# Fitting a nanobody to the strand and helix of a thioredoxin family protein

This site poses a mixed chemical problem: a strand offers backbone hydrogen bonds and charged side chains, while the neighbouring helix presents greasy residues alongside polar glutamines. The target was a thioredoxin family protein from Alphaproteobacteria, possibly one domain of it, and the binder was a nanobody. All structures and changes in binding described here were computed, with nothing measured.

Target sequence: MIKTFAFLFLSCVAQPAVADRILLMAEEEGCYWCDQWTFEIGAIYSKTTEGQSAPLKRYDLHAGPPPDITLAMPVNFTPTFMLIQDGVEVGRIEGYPGSNFFWGLLDQLIQQAPAVISSEG

Starting nanobody: QVQLVETGGGLVQAGGSLRLSCAASGRTISDYNIAWFRQAPGTEREFVALILTNGNAFYADSVKGRFVISRDNDKNMAYLQMNSLKSEDTAIYYCGAAPARRIRFPPSPSSYDYWGQGTQVTVSS

A model of the two together, with the target as the first chain:
Amino acid sequence: MIKTFAFLFLSCVAQPAVADRILLMAEEEGCYWCDQWTFEIGAIYSKTTEGQSAPLKRYDLHAGPPPDITLAMPVNFTPTFMLIQDGVEVGRIEGYPGSNFFWGLLDQLIQQAPAVISSEG
Amino acid sequence: QVQLVETGGGLVQAGGSLRLSCAASGRTISDYNIAWFRQAPGTEREFVALILTNGNAFYADSVKGRFVISRDNDKNMAYLQMNSLKSEDTAIYYCGAAPARRIRFPPSPSSYDYWGQGTQVTVSS
């Protein structure tokens, strides 16, 4: 046991600032294009570079977004994908144009976003 | 504030070609997605083509293979090359700009913040 309580300060040394970036997906029951995205992308998303750098979080449109997230504008369309960085929306894709185009759209959002603390800006 | 001006419209025979230009001022278009829409009399404005900041392009099915969208960020220009024109292509063509951070599919006029005044394309048979 560290007698200076150094392990208490070690537990406060947060390296996971990278975990502050997520891909937030608004979805709803009966949404055809939400189902298409889930089938084509959702099954593999966590294994991709994009998915590891911006983990997916889903919410039901009618239940409202997570309370600690600031959106740039209302969400009136499903699916809507929002890149959230430090609790703030930095870009969005409204709709799903198919798997071949989705990755390019997401990569554009990621390239346009402010650099994360532990990555080059 | 982005200001957009379309040029290059005119009268052309069916099977002919035109090249539309979209000149931007006020800000560089390097941070904007650029789209062309068109509107024939008695119809709603319809999507034609979209080009992202990274050069990826998307087309309406009705023009795919005949039209080519491009951009030149250094000149603050976007272009629509229209080949194999048909009478159905007769319309006012508008360029629109939207911030690259917001991408809407299917493309909709409501998702574009800035518009030109439009240029008429008339295709005679």

Numbering runs sequentially along each chain and follows no antibody scheme. In the starting model, the binder's CDR3 paired with the target's strand at Arg92 and Glu94, while CDR2 lay against the helix around Phe101, Leu105 and Gln108. Each variant was built on the running best and compared with it.

## CDR3 along the strand and helix

Introducing Asn54Gly and Arg104Gly was predicted to lower binding sharply. The binder's Asn54, in CDR2, had only grazed the target's Gly104 and Gln108, while its Arg104, in CDR3, had packed against the target's Glu94 and formed a salt bridge with it. The variant could not be placed reliably on the target. Losing the charge pair is a plausible cause, but two glycines also loosen the loops, and neither mutation could be blamed alone.

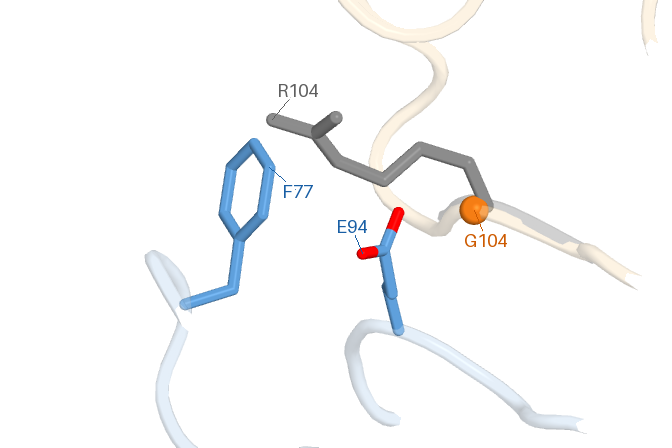
Arg104Gly near the target's Phe77 and Glu94, with the old side chain gray, the new one orange and target residues blue. Each close-up shows one of several predicted models, with close polar atoms joined by dashes; the text goes by what most predictions agree on, which may be fewer bonds.

The variant combining Ala100Tyr and Ile103Trp was modelled as affinity-enhancing, and it became the running best. Tyr100 gave up alanine's backbone hydrogen bond to the target's Gln108 but lay across Gln108, Leu109 and Gln112. Trp103 kept the backbone pairing with the target's Arg92 and Glu94 and the packing on Ile93 and Leu105, and also reached Pro97. The binder's Asn33 lost its hydrogen bond to Gln108, and its Phe58 and Phe105 left Leu105. Broader packing may have outweighed those losses, though the credit could not be divided between the mutations.

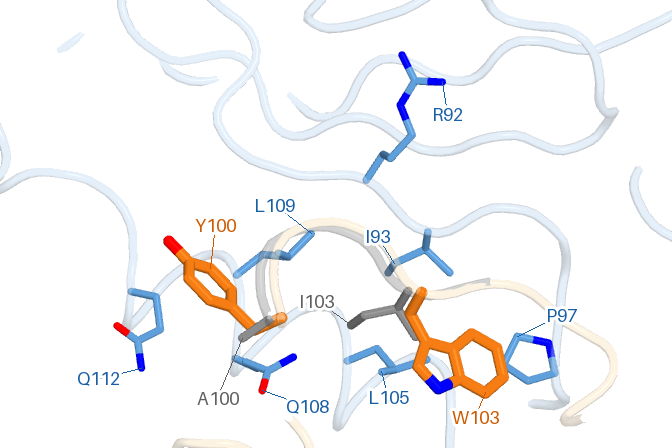
Ala100Tyr and Ile103Trp among the target's Arg92, Ile93, Pro97, Leu105, Gln108, Leu109 and Gln112.

With Arg104Asp, the binder's predicted affinity fell steeply. Arginine had paired with the target's Glu94, whereas the aspartate variant had no dependable pose. Replacing an attraction with two neighbouring negative charges probably explains this, and the earlier glycine variant had removed the same attraction.

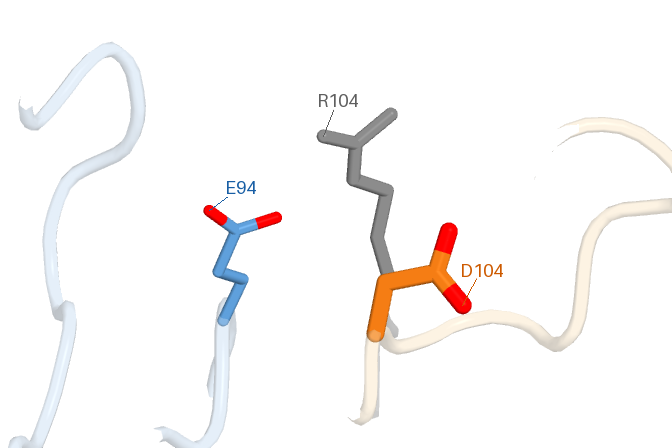
Arg104Asp beside the target's Glu94.

## The helix around Gln108 and Gln112

Following Ser30Ile and Tyr100Arg, the target was expected to be bound far worse than by the running best. The binder's Ser30, in CDR1, had brushed the target's Gln112, and isoleucine found no lasting contact. Arg100 packed against and hydrogen-bonded to Gln108 and Gln112 but did not reach Leu109, and the binder's Thr53 loosened its hold on both glutamines. A charged side chain may cover this patch less well than a ring, although Ser30Ile could have contributed.

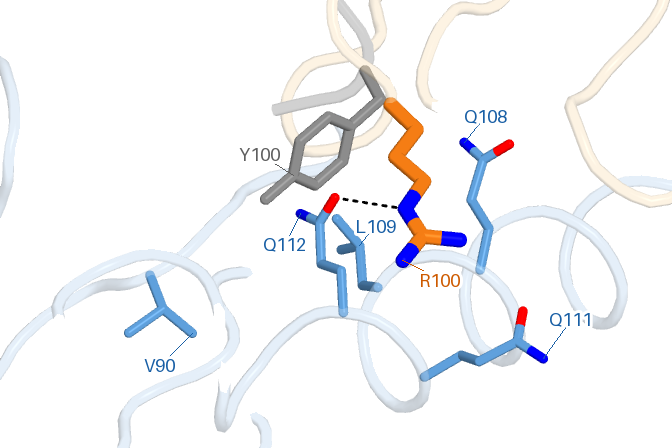
Tyr100Arg with the target's Val90, Gln108, Leu109, Gln111 and Gln112.

Computed binding, given Tyr100Ser alone, dropped heavily. Serine made a backbone hydrogen bond to the target's Gln108 and another hydrogen bond to Gln112, but no longer packed on Leu109 or Gln112. The binder's Thr53 also stopped packing on Gln108. New hydrogen bonds apparently could not replace the surface the ring had covered, perhaps because exposed glutamines already have water as a partner.

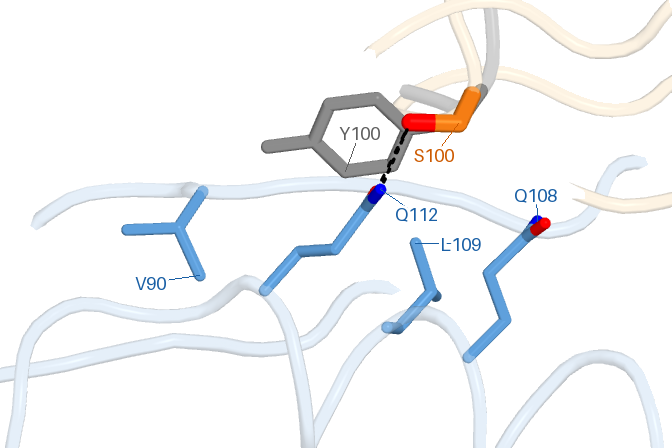
Tyr100Ser with the target's Val90, Gln108, Leu109 and Gln112.

Introducing Thr53Val together with Tyr100Ser lowered predicted binding. Valine, similar in shape to threonine but lacking its hydroxyl, kept the packing on the target's Gln108 and lost the hydrogen bonds to Gln108 and Gln112. Ser100 again traded the ring's packing for polar contacts. The setback was smaller than with Tyr100Ser alone, possibly because the binder's Phe105 gained packing on the target's Ile93 and Leu105.

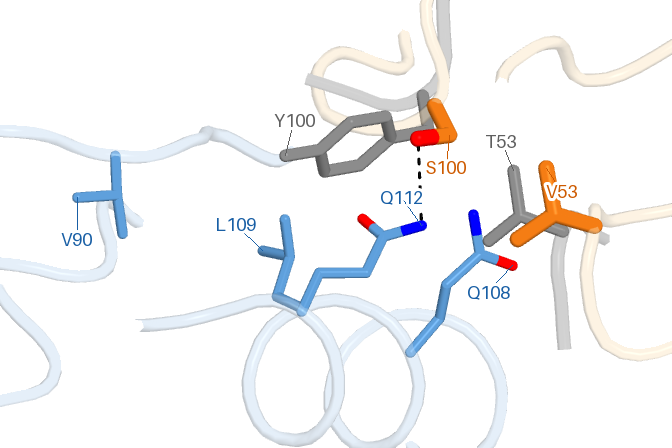
Tyr100Ser and Thr53Val with the target's Val90, Gln108, Leu109 and Gln112.

The Tyr100Phe variant was affinity-neutral in the prediction, so tyrosine stayed. Phenylalanine covered the same target residues, Gln108, Leu109 and Gln112. Taken with the serine result, this suggested that the ring mattered and its hydroxyl was dispensable.

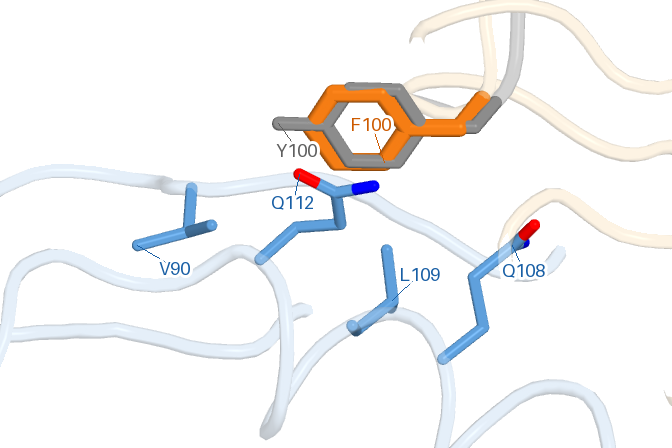
Tyr100Phe with the target's Val90, Gln108, Leu109 and Gln112.

## CDR2 and CDR1 against the helix

When the binder was modified through Leu52Glu, its modelled affinity fell a long way. Leu52 had nestled against the target's Gly104, Leu105 and Gln108, and with glutamate no trustworthy complex emerged. A glycine leaves room on a helix for a nonpolar side chain to sit close, and a carboxylate there would probably shed water without finding a countercharge.

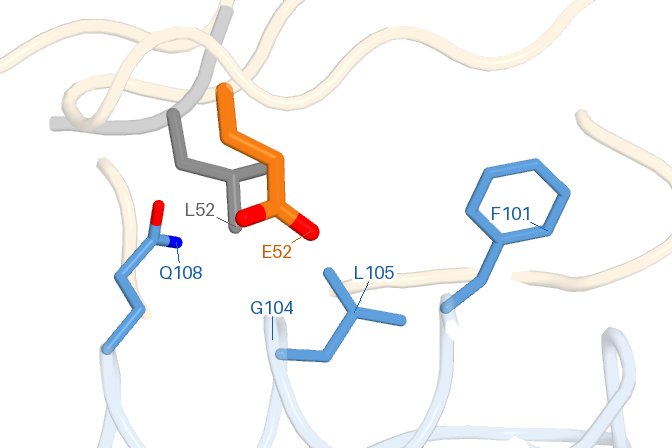
Leu52Glu with the target's Phe101, Gly104, Leu105 and Gln108.

Following Asn54Gly by itself, the target was predicted to be bound worse than by the running best. In this background the binder's Asn54 packed on the target's Gln108 and Gln111 and hydrogen-bonded to Gln111, while glycine held no stable contact. The amide seemed useful, even though it had hardly touched the target at the start.

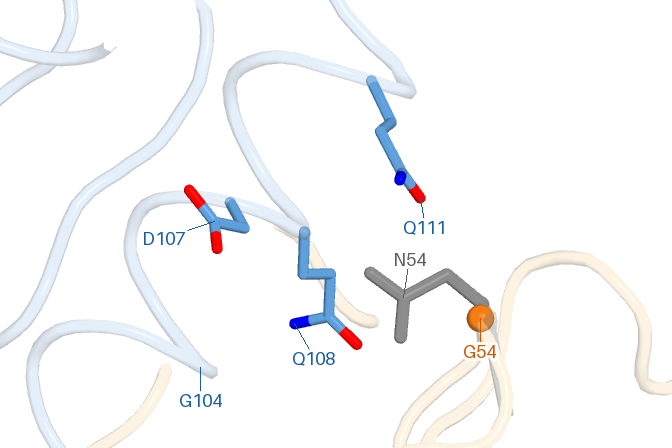
Asn54Gly with the target's Gly104, Asp107, Gln108 and Gln111.

Expected binding, given Asn33Phe, dropped. The binder's Asn33, in CDR1, had only skimmed the target's Gln108, and phenylalanine added packing on Leu105. The contacts did not explain the decline, though a bulky ring may fit poorly between the binder's loops.

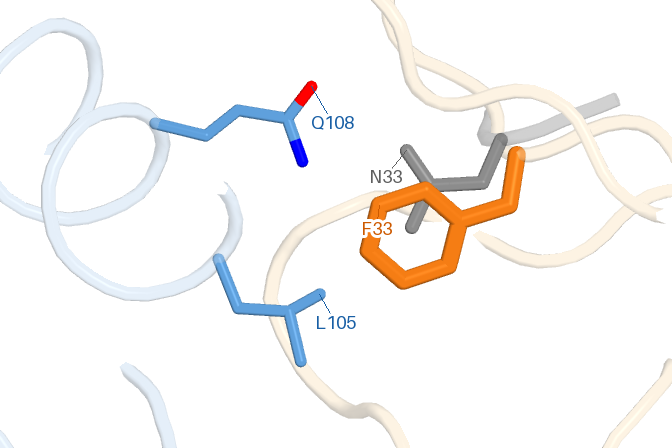
Asn33Phe with the target's Leu105 and Gln108.

## CDR3 at the two ends of the strand

Introducing Arg101Leu lowered computed binding. Leucine preserved the backbone pairing with the target's Arg92, but the binder's Tyr100 lost its packing on the target's Leu109, and its Arg102 stopped packing on Glu94. The cost may therefore have been indirect, through a shift in how the loop was seated.

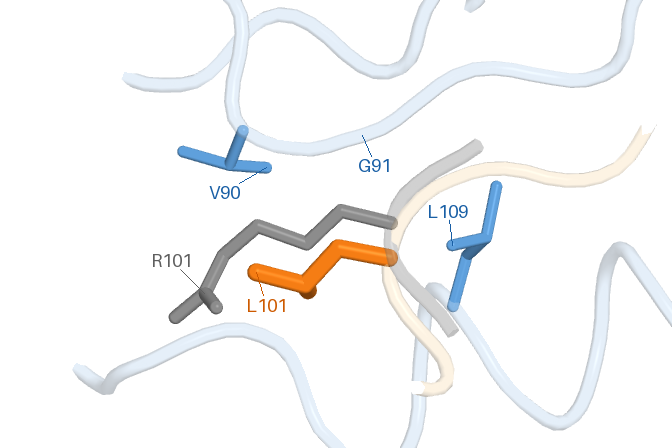
Arg101Leu with the target's Val90, Gly91 and Leu109.

The Phe105Val variant came out as affinity-neutral in the model and was not kept. The binder's Phe105 had paired its backbone with the target's Glu94 and rested on Gly95, Tyr96 and Pro97, whereas valine made no persistent contact. The binder's Pro106 and Pro107 settled onto the target's Phe101 and its Asn33 regained a hydrogen bond to Gln108, while Thr53 lost some contact with Gln108 and Trp103 left Pro97. These gains and losses seemed to cancel.

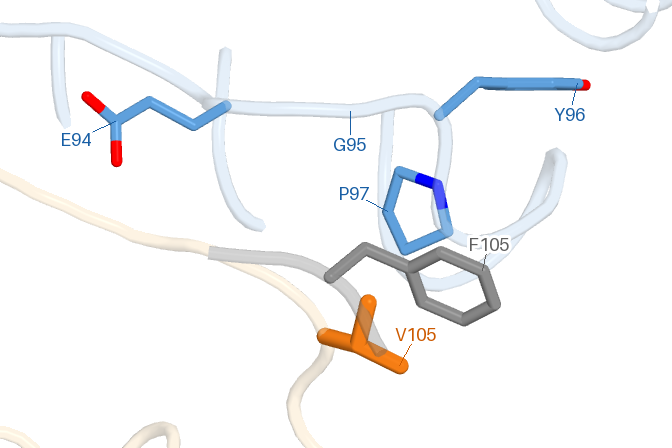
Phe105Val with the target's Glu94, Gly95, Tyr96 and Pro97.

With Phe105Ala, predicted affinity rose, and this variant became the running best. Alanine only brushed the target's Glu94, and the surrounding changes resembled those with valine, except that the binder's Pro106 packed on both Pro97 and Phe101 of the target, and Pro107 gained no new contact. A small, unbranched residue may have let Pro106 settle better, which would fit the advantage over both valine and phenylalanine.

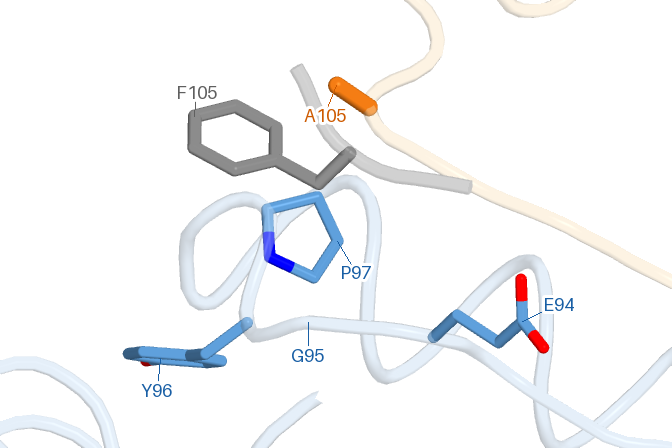
Phe105Ala with the target's Glu94, Gly95, Tyr96 and Pro97.

## The surface around Leu105, Gln108 and Phe101

Following Asn33Asp and Leu52Ile, the target was predicted to be bound much worse than by the running best. Asp33 kept the hydrogen bond to the target's Gln108, and Ile52 touched Gly104, Leu105 and Gln108 just as leucine had. The binder's Thr53 and Ala105 gained contacts, but its Asn54, Phe58 and Pro106 lost theirs with the target's Gln111, Asn100 and Pro97, respectively. The new charge or the altered branching may have been costly, but the contacts did not clearly account for so large a drop.

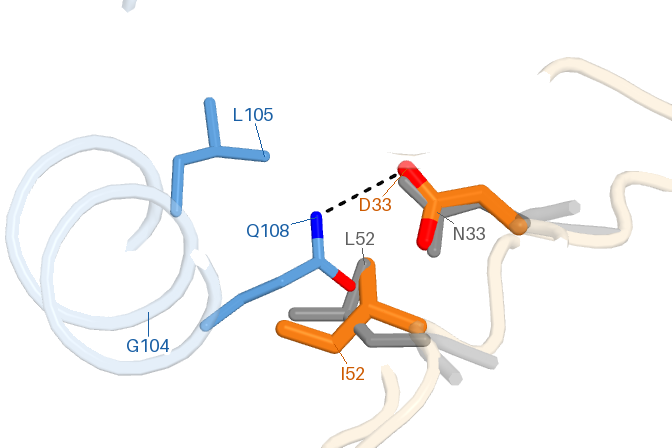
Leu52Ile and Asn33Asp with the target's Gly104, Leu105 and Gln108.

Modelled binding, given Thr53His and Tyr100Leu, dropped sharply. The binder's Thr53 had hydrogen-bonded to the target's Gln108 and Gln112, and its Tyr100 had covered both along with Leu109. The variant had no credible pose. Histidine may have crowded the glutamines, or leucine may have been a poor substitute for a flat ring, but the two effects could not be separated.

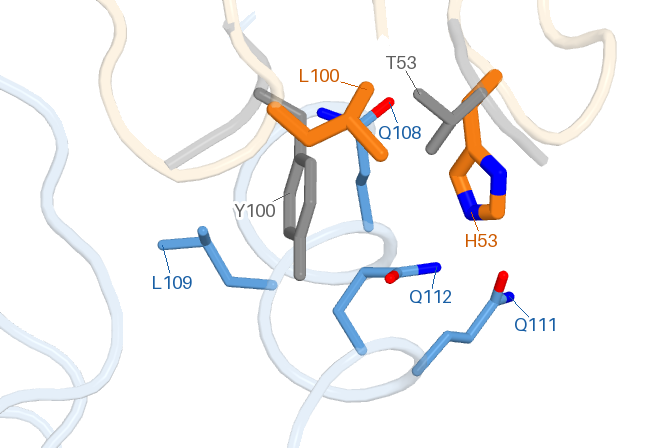
Tyr100Leu and Thr53His with the target's Gln108, Leu109, Gln111 and Gln112.

Introducing Trp103Ser raised predicted binding, giving a new running best. By then the binder's Trp103 packed only on the target's Leu105. Serine retained that contact and the backbone pairing with Arg92 and Glu94, and the binder's Thr53 recovered its backbone hydrogen bond to Gln108. In this background the position seemed to work mainly through its backbone, with little need for tryptophan's bulk.

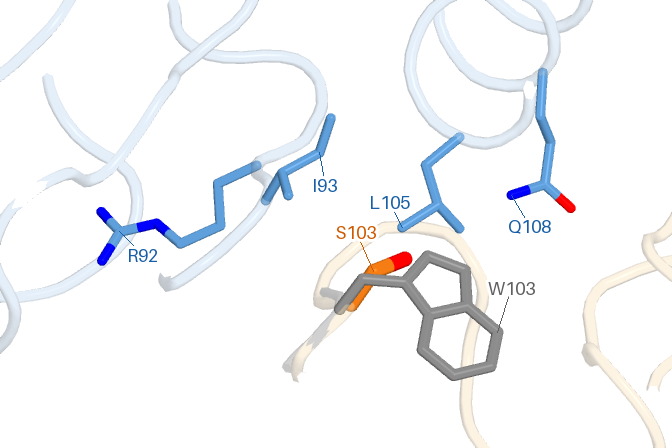
Trp103Ser with the target's Arg92, Ile93, Leu105 and Gln108.

The Leu50Val variant was computed to be strongly affinity-reducing. The binder's Leu50, in CDR2, had packed against the target's Phe101, and the valine variant could not be positioned with confidence. Valine is nonpolar too, but it is shorter and branches nearer the backbone, so it may have failed to reach the ring or to support the surrounding loops.

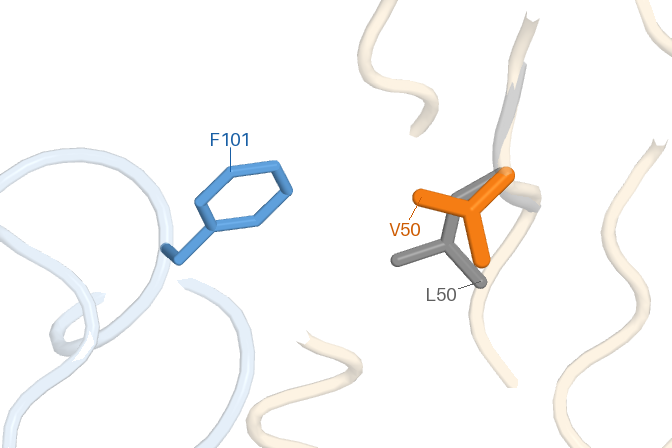
Leu50Val beside the target's Phe101, with the variant superimposed on the earlier design's pose.

## The complete interface

The best design overall carried Ala100Tyr, Ile103Ser (reached by way of tryptophan) and Phe105Ala. It was predicted to bind far better than the starting nanobody, with a confidently modelled interface.

Final nanobody: QVQLVETGGGLVQAGGSLRLSCAASGRTISDYNIAWFRQAPGTEREFVALILTNGNAFYADSVKGRFVISRDNDKNMAYLQMNSLKSEDTAIYYCGAAPYRRSRAPPSPSSYDYWGQGTQVTVSS

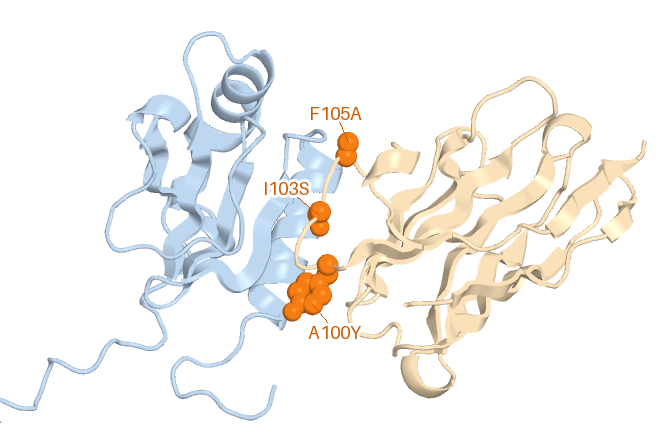
The whole final complex, with the target pale blue, the binder pale orange and side chains that differ from the start as orange spheres.

Along the target's strand, the predictions favor backbone pairing with Arg92 and Glu94 through binder positions 101 and 103, and arginines at 101, 102 and 104. In the final model, Arg101 also hydrogen-bonded to the backbone of the target's Val90, Arg102 formed the salt bridge with Glu94, and Arg104 packed against that glutamate. They favor small residues at binder positions 103 and 105, with Pro106 resting on the target's Pro97, Phe101 and Leu105.

Along the helix, they favor an aromatic ring at binder position 100 over the target's Gln108, Leu109 and Gln112, and small polar side chains at 53 and 54 for the glutamines. They also favor leucine at 52 against the target's Gly104 and Leu105, and leucine at 50, joined by the binder's Phe47, Phe58 and Pro107, around the target's Phe101. They argue against acids at binder positions 52 and 104, a bulky ring at 33, shortening the side chains at 50 or 54, and trading the ring at 100 for extra hydrogen bonds.